# What an Isochorismatase-Like Domain Asks of a Nanobody

The target is an isochorismatase-like domain-containing protein from Bacillus; the sequence shown may be one domain of it. The binder is a nanobody, a single antibody domain that reaches its target mainly through three loops: CDR1, CDR2 and CDR3. Residues are numbered sequentially along each chain, not by an antibody scheme.

Target sequence: MKQTLLVIDAQQALIDGSHGESSPVFNKEQLIRNINLVIGKAREKDIPAVFVRDLDIAGGEGEGFQVHNGIEVPEDAVTFNKTATNSFHGTGLLEHLRSQEIEHLVIMGCATQYALTLRSGRPQSADLMSL

Starting binder sequence: QVQLVESGGGSVQPGGSLRLSCVVSGYTFDIAVTGWFRQVPGKGLEWVSGIIRIIALPYYADSVKGRFTISQDNAKNTVYLQMNSLKPEDTAMYYCAAGRYSLRDPDAMDYWGKGTQVTVSS

In silico complex, binder last:
Amino acid sequence: MKQTLLVIDAQQALIDGSHGESSPVFNKEQLIRNINLVIGKAREKDIPAVFVRDLDIAGGEGEGFQVHNGIEVPEDAVTFNKTATNSFHGTGLLEHLRSQEIEHLVIMGCATQYALTLRSGRPQSADLMSL
Amino acid sequence: QVQLVESGGGSVQPGGSLRLSCVVSGYTFDIAVTGWFRQVPGKGLEWVSGIIRIIALPYYADSVKGRFTISQDNAKNTVYLQMNSLKPEDTAMYYCAAGRYSLRDPDAMDYWGKGTQVTVSS
């Protein structure tokens, strides 16, 4: 079964907060642990990880824009940037996902976790997200 | 509670176009996919198209690729199915559906609309 892990907007300024703004993340330590757990499971199964950063976070530059430093980003992970419109079109992400012929997609973000089957058949819910 | 309301069905001649709308109301945090199924009386449900909400990634059944386009407008909480180059075999009741676990398995869909009829005939 071809699987891909997609991690969206797990950026320093969003998780920790920035100057003058509080973080929307309720429990950042648990969020980081959960993301790292899923990354570790994906690595054990040779499942590629794809990261997406929002250019609106920290103005699209600097430490606040980067993926949070507590996240164990795989050396071979692919990263894409999206614009302020929340549009993934034109970023290369959708073309990348289509080219992989993915049958199962696990999506993680600060407030969202999905395990989604893209082909016929019943999903095995949360294969990568043991809670 | 989540509700799905379809509209835009009707009768057209072969080669015509229709645009279906599915307005999604209620708390949508548990919705990963919104899509369209269709059913001819006496037949099972056929998956037509679906869109992964958070990344707006569209998918299509082979029978409709190139003729149908699924899209979403988050400001209106609405998913659209633009149907072009319609054929008599597209005649069916069209249902909007939403779920968390599968793009195209009707048994995995948690929410369903009541349907809108599309009829393509001379």

How does the starting design sit? In the model, all three loops share the work. In CDR1, binder A32 lies against target Y114, and V33 against target L116. In CDR2, I52 also meets L116, I54 nestles among target I8, I107 and T112, and I55 fills a greasy spot formed by target L6, F88 and L94. Next to it, L57 rests on target L94 and L97. In CDR3, Y101 and L103 each pair backbone to backbone with target T117, while R104 lies along target R119 and S120. The site is thus a mostly greasy surface with positively charged arginines, R98 and R119, among its contacts.

Both the structures and the binding outcomes here are computer estimates drawn from modelled interfaces; nobody has measured them.

Each step takes the best design at that point, called the reference, and changes one or two binder residues. The starting design is the first reference.

## Step 1: L57M

Does binding survive L57M intact?

Prediction: Yes, and it improves. The mutation is kept, and the L57M design becomes the reference.

Position 57 is in CDR2. The old leucine touches target L94 and L97. The new methionine keeps both neighbors and also reaches target R98. Methionine is still greasy but longer and more flexible, so a likely reason for the gain is that it covers more of this patch without giving up its character.

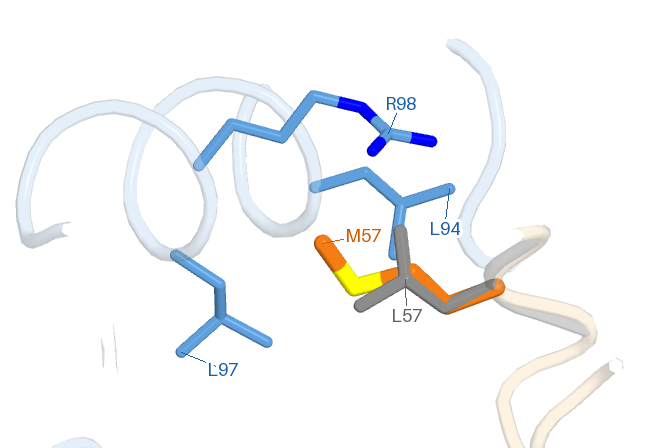
Close-up of L57M, with the old side chain in gray, the new one in orange and target residues L94, L97 and R98 in blue. Each close-up shows one of several predicted models, with close polar atoms joined by dashes; some don't hold up in repeat predictions, and the text doesn't count them.

## Step 2: P58D

Label the P58D variant as gain, loss, or neutral with respect to binding.

Prediction: Gain. P58D joins L57M in the reference.

This is the next residue along CDR2. With proline, the binder's backbone at 58 already forms a hydrogen bond to target R98. Aspartate keeps that bond and adds a salt bridge, its negative side chain facing the positive arginine. Opposite charges attract, which probably accounts for the improvement.

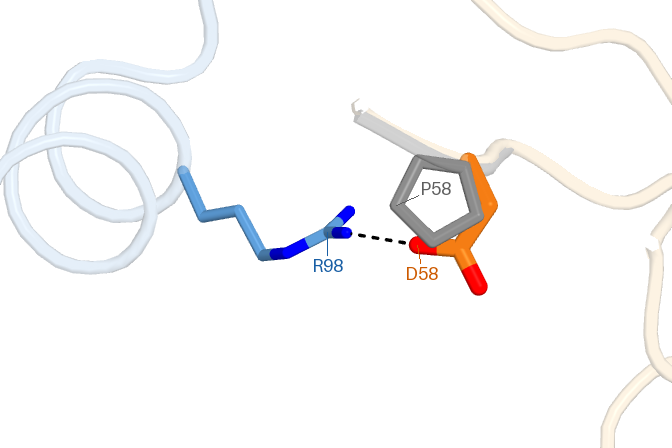
Close-up of P58D with target residue R98.

## Step 3: R100Y and S102Y

Could R100Y and S102Y together cost the binder some of its grip on the target?

Prediction: Yes, the grip loosens, and by a large amount. The reference stays as it was.

Both positions are in CDR3. In the reference, the R100 side chain hydrogen-bonds to the backbone of target Q113 and lies against target Y114. S102 makes only slight contact with target L116, T117, G121 and P123. With two tyrosines, the model no longer settles on a trustworthy placement, so there are no new contacts to read. One plausible factor is that tyrosine lacks arginine's positive charge, but the mutations arrive together and the loss can't be assigned to either.

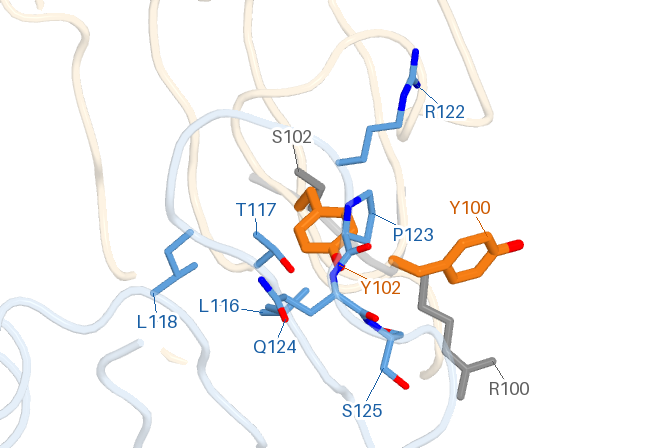
Close-up of S102Y and R100Y, the variant laid onto the earlier design's pose, with target residues L116, T117, L118, R122, P123, Q124 and S125.

## Step 4: D58E

Rate D58E as a modification to the binder's binding.

Prediction: Harmful, most likely, and strongly so. D58 stays in the reference.

Glutamate carries the same negative charge as aspartate, so why isn't it a safe swap? In the model, the backbone hydrogen bond to target R98 remains, but the salt bridge is gone. Two hydrogen bonds to target Y114 also vanish, one from the backbone of F29 and one from R53. Glutamate is longer by one carbon, and that extra length may be what spoils the pairing. Charge alone, it seems, is not enough here.

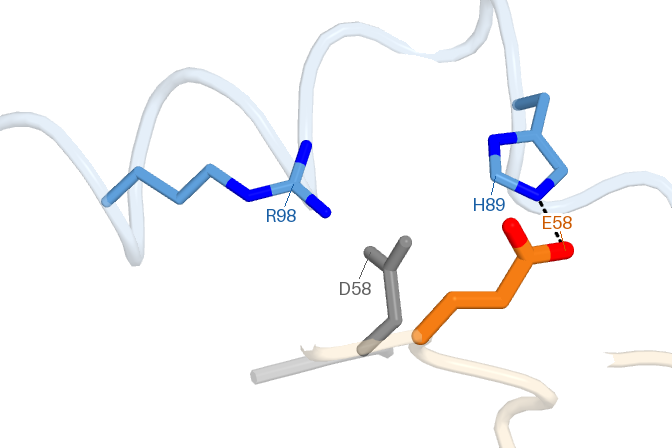
Close-up of D58E with target residues H89 and R98.

## Step 5: R104E

Is the R104E variant a stronger binder?

Prediction: No, it's a much weaker binder. The reference is unchanged.

R104 is in CDR3. In the reference its side chain hydrogen-bonds to the backbone of target L118 and lies against target R119. Glutamate reverses the charge, and the predicted interface loses its definition. On simple charge grounds, an acid near R119 might even look attractive, so the contacts don't explain the result. What the step does show is that this one mutation, on its own, comes with a large predicted loss.

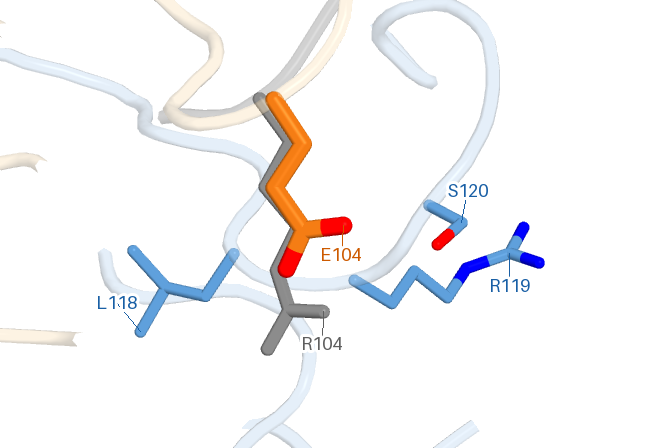
Close-up of R104E, the variant laid onto the earlier design's pose, with target residues L118, R119 and S120.

## Step 6: I55V

Does I55V improve binding, or is it a liability?

Prediction: It's a liability, and a serious one. I55 stays.

In CDR2, I55 sits against target L6, F88 and L94, all greasy. Valine is greasy too, but one carbon smaller. The likeliest reading is that it fills the spot less well. Even so, the drop is large for so small a trim, and the variant's pose is too uncertain to show what gives way.

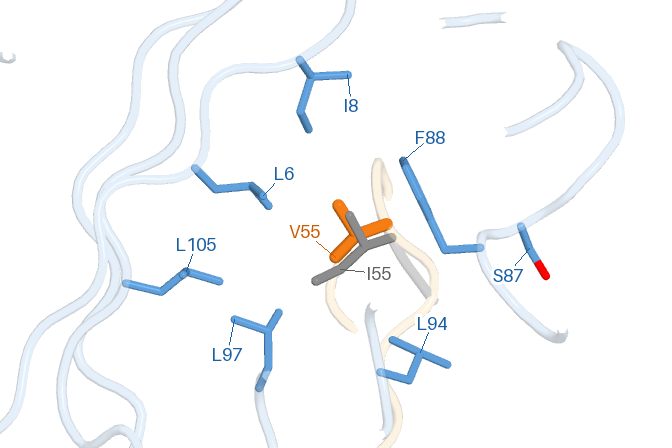
Close-up of I55V with target residues L6, I8, S87, F88, L94, L97 and L105.

## Step 7: R100L and A108I

Does binding survive R100L and A108I intact?

Prediction: No, it weakens greatly. Neither mutation is carried forward.

Both residues belong to CDR3, but they start from different situations. R100 has its hydrogen bond to the backbone of target Q113 and its contact with target Y114; A108 has no lasting contact with the target. The variant gives no reliable pose. Leucine removes arginine's charge and its ability to hydrogen-bond, which may matter, yet the bulkier isoleucine at 108 changes at the same time. The pair can't be separated.

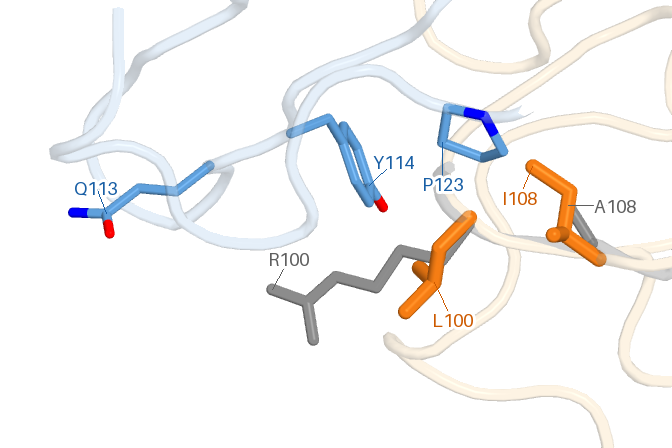
Close-up of R100L and A108I, the variant laid onto the earlier design's pose, with target residues Q113, Y114 and P123.

## Step 8: S102L and R104V

Label the S102L and R104V variant as gain, loss, or neutral with respect to binding.

Prediction: Loss, and a large one. The reference holds.

Here two polar CDR3 residues become greasy. S102 touches the target only lightly, while R104 provides the side-chain hydrogen bond to the backbone of target L118 and lies against R119. Valine can't form that bond and carries no charge, a possible part of the loss. Leucine at 102 could matter as well, and the model offers no dependable arrangement from which to judge.

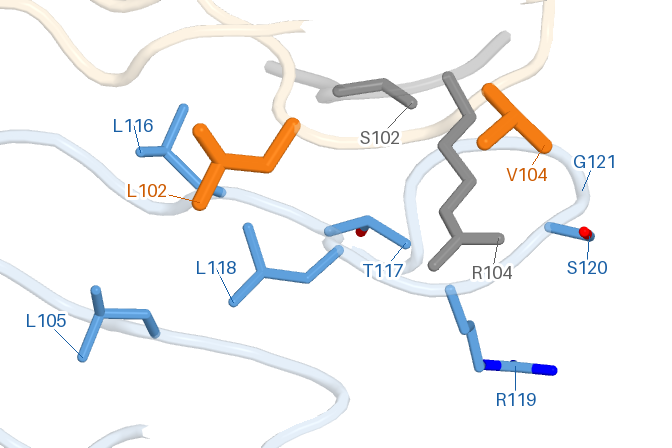
Close-up of S102L and R104V, the variant laid onto the earlier design's pose, with target residues L105, L116, T117, L118, R119, S120 and G121.

## Step 9: I31L

Could I31L cost the binder some of its grip on the target?

Prediction: No, the grip stays about as before. With no gain, the reference keeps I31.

I31, in CDR1, only grazes target Y114, and L31 has no lasting contact at all. Leucine and isoleucine are equal in size and similarly greasy, so a small effect is unsurprising. The surroundings do shift: I54 gains contact with Y114, while R53 loses its hydrogen bond to Y114 and R100 loses its bond to the backbone of Q113. The predicted binding holds despite those losses, which suggests that neither bond is decisive by itself.

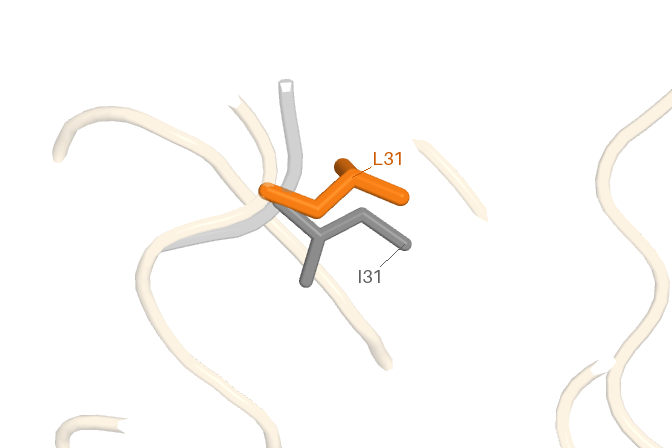
Close-up of I31L, where no target residue is close enough to be drawn.

## Step 10: Y101K

Rate Y101K as a modification to the binder's binding.

Prediction: Neutral, most likely. The reference keeps Y101.

How can an aromatic residue in CDR3 become a charged one at so little cost? The key contact of Y101 is a backbone-to-backbone hydrogen bond with target T117, and K101 retains it. The side chain therefore probably matters less than the backbone. Lysine also lies against target P123, and the backbone of I31 gains a hydrogen bond to Y114, but these additions bring no clear predicted benefit.

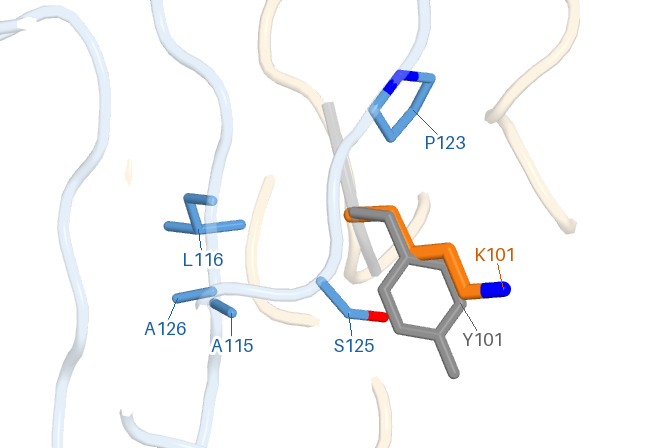
Close-up of Y101K with target residues A115, L116, P123, S125 and A126.

## Step 11: D58L

Is the D58L variant a stronger binder?

Prediction: No, it's a far weaker binder. D58 remains in the reference.

Leucine keeps the backbone hydrogen bond to target R98 but, having no charge, can't form the salt bridge. Elsewhere, I54 gains contact with target Y114 and R100 loses its hydrogen bond to the backbone of Q113. An uncharged, greasy side chain facing an arginine is a likely problem. Still, the starting proline also lacked the salt bridge, so its absence may not account for the whole drop.

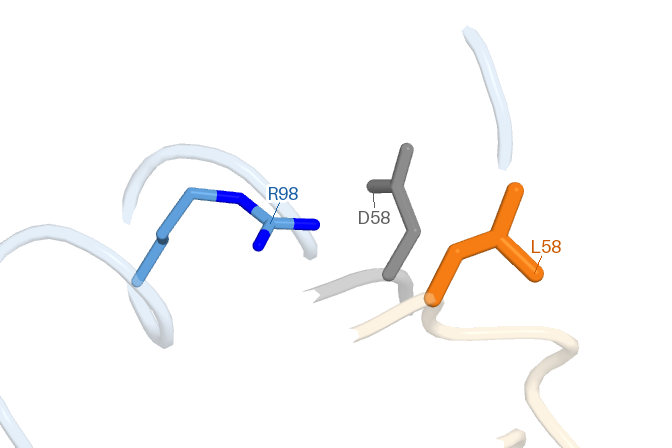
Close-up of D58L with target residue R98.

## Step 12: A56G

Does A56G improve binding, or is it a liability?

Prediction: Neither; it's neutral. The reference keeps A56.

A56 sits in CDR2 between influential neighbors, yet it makes only marginal contact with target H89 and L94. Glycine, which removes one small methyl group, has the same faint contacts. Little is touching, so little is probably lost.

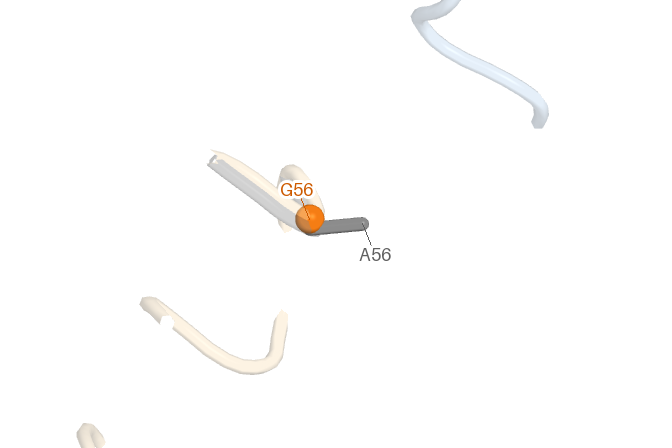
Close-up of A56G, where no target residue is close enough to be drawn.

## Step 13: D58L and S102G

Does binding survive D58L and S102G intact?

Prediction: No, it weakens, again by a large amount. The reference doesn't change.

D58L is already strongly harmful alone, as step 11 shows, and removing the charge opposite target R98 remains the likely reason. S102G takes away a small side chain that has only light contact with target L116, T117, G121 and P123. Whether it adds harm or softens it can't be told, because the pair yields no firm pose.

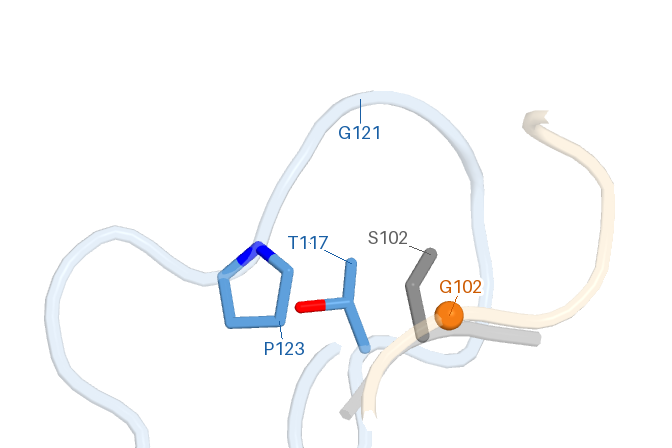
Close-up of S102G with target residues T117, G121 and P123.

## Step 14: R100K and R104K

Label the R100K and R104K variant as gain, loss, or neutral with respect to binding.

Prediction: Gain. Both lysines enter the reference, alongside M57 and D58.

The contacts would not have suggested this. K100 still lies against target Y114 but no longer hydrogen-bonds to the backbone of Q113. K104 gives up the bond to the backbone of L118 and keeps only light contact with L118, R119 and S120. Lysine does preserve arginine's positive charge, which may be why the swap is tolerated. Why it improves matters is not visible in the contacts, and the two mutations can't be credited separately.

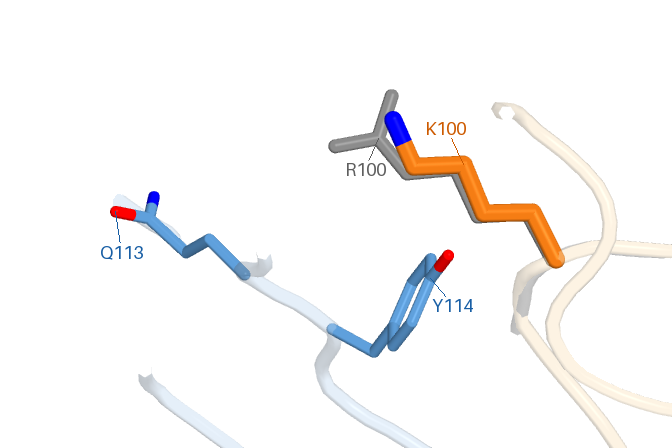
Close-up of R100K with target residues Q113 and Y114.

## Step 15: A108M

Could A108M cost the binder some of its grip on the target?

Prediction: No, the grip stays much as before. The reference keeps A108.

A108 has no lasting contact with the target, whereas the longer, greasy methionine reaches target P123. The new contact doesn't register as a gain. Perhaps it lies too far out on the edge to count for much; at least the position accepts a larger side chain.

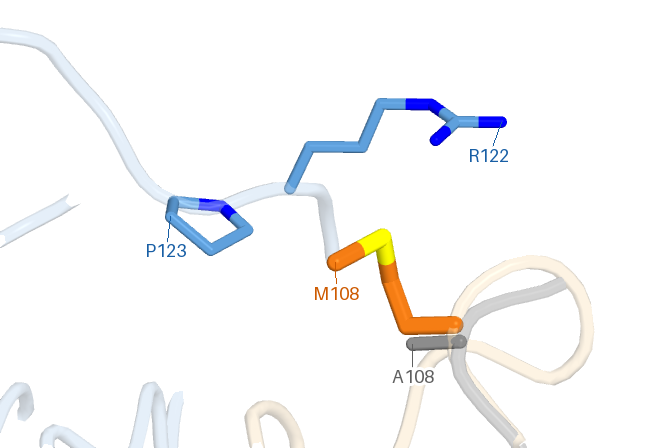
Close-up of A108M with target residues R122 and P123.

## Step 16: S102T

Rate S102T as a modification to the binder's binding.

Prediction: Harmful, most likely. The loss is plain rather than drastic, and S102 stays.

This time position 102 changes alone. Serine and threonine both make slight contact with target L116 and T117, and K104 even gains contact with L118. The listed contacts therefore don't explain the loss. Threonine is a little bulkier than serine, and limited room is a reasonable guess.

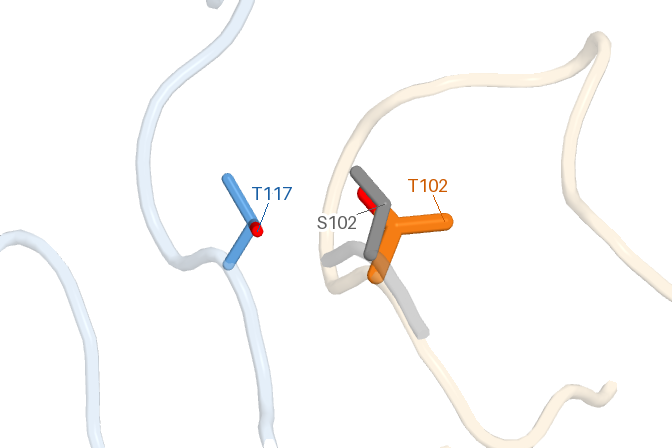
Close-up of S102T with target residue T117.

## Step 17: V33Y and I54T

Is the V33Y and I54T variant a stronger binder?

Prediction: No, it's a far weaker binder. The reference stands.

V33, in CDR1, lies against target L116; I54, in CDR2, sits among target I8, I107 and T112. Tyrosine is much bulkier than valine, and threonine brings polarity to a largely greasy spot. Either change could disturb the fit, but no clear pose emerges and the steps don't test them apart.

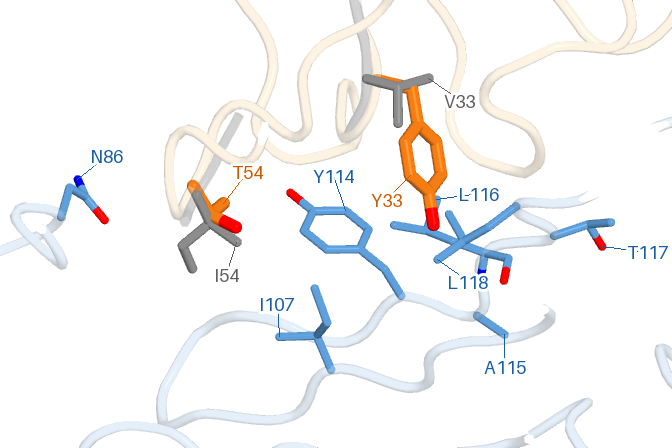
Close-up of I54T and V33Y, the variant laid onto the earlier design's pose, with target residues N86, I107, Y114, A115, L116, T117 and L118.

## The design that stands at the end

The overall best is the reference from step 14. It differs from the start by L57M, P58D, R100K and R104K, and is predicted to bind far better than the starting design.

Final binder sequence: QVQLVESGGGSVQPGGSLRLSCVVSGYTFDIAVTGWFRQVPGKGLEWVSGIIRIIAMDYYADSVKGRFTISQDNAKNTVYLQMNSLKPEDTAMYYCAAGKYSLKDPDAMDYWGKGTQVTVSS

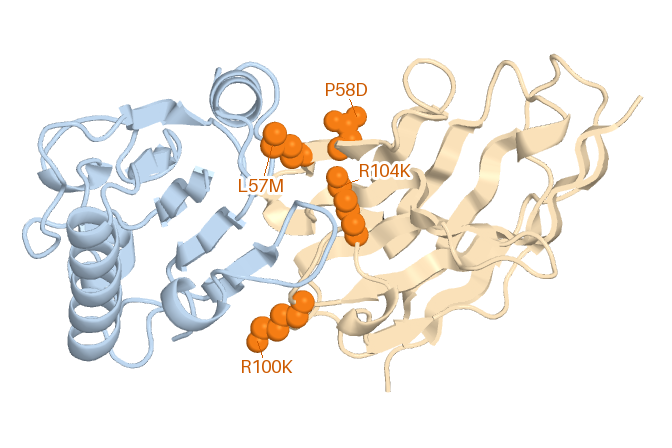
The whole final complex, with the target in pale blue, the binder in pale orange and the side chains that differ from the start as orange spheres.

## What this target wants from a binder

What do the predictions favor? First, a greasy core. I52, I54 and I55 in CDR2, with V33 in CDR1, cover target residues such as L6, I8, L94, I107 and L116. I55 should keep its full size, since valine alone is predicted to be costly. V33 and I54 are best left alone too, though they were changed only together, and I52 was never tested.

Second, a precise edge around target R98. Methionine is favored at 57 and aspartate at 58. Glutamate and leucine at 58 each fare far worse alone, so both charge and length seem to matter.

Third, positive charge at 100 and 104. The lysine pair is favored over the arginine pair, while every uncharged or negative replacement appears in a much weaker variant. Only R104E shows this in isolation; position 100 always changed with a partner.

Fourth, a small residue at 102. Serine is preferred to threonine, and the larger side chains there appear only in losing pairs.

Finally, the backbone pairing of 101 and 103 with target T117 is worth preserving. The side chain at 101 looks flexible in its requirements, as do positions 31, 56 and 108 for the single swaps tried. These are the places to vary for other reasons, not where the predictions promise stronger binding.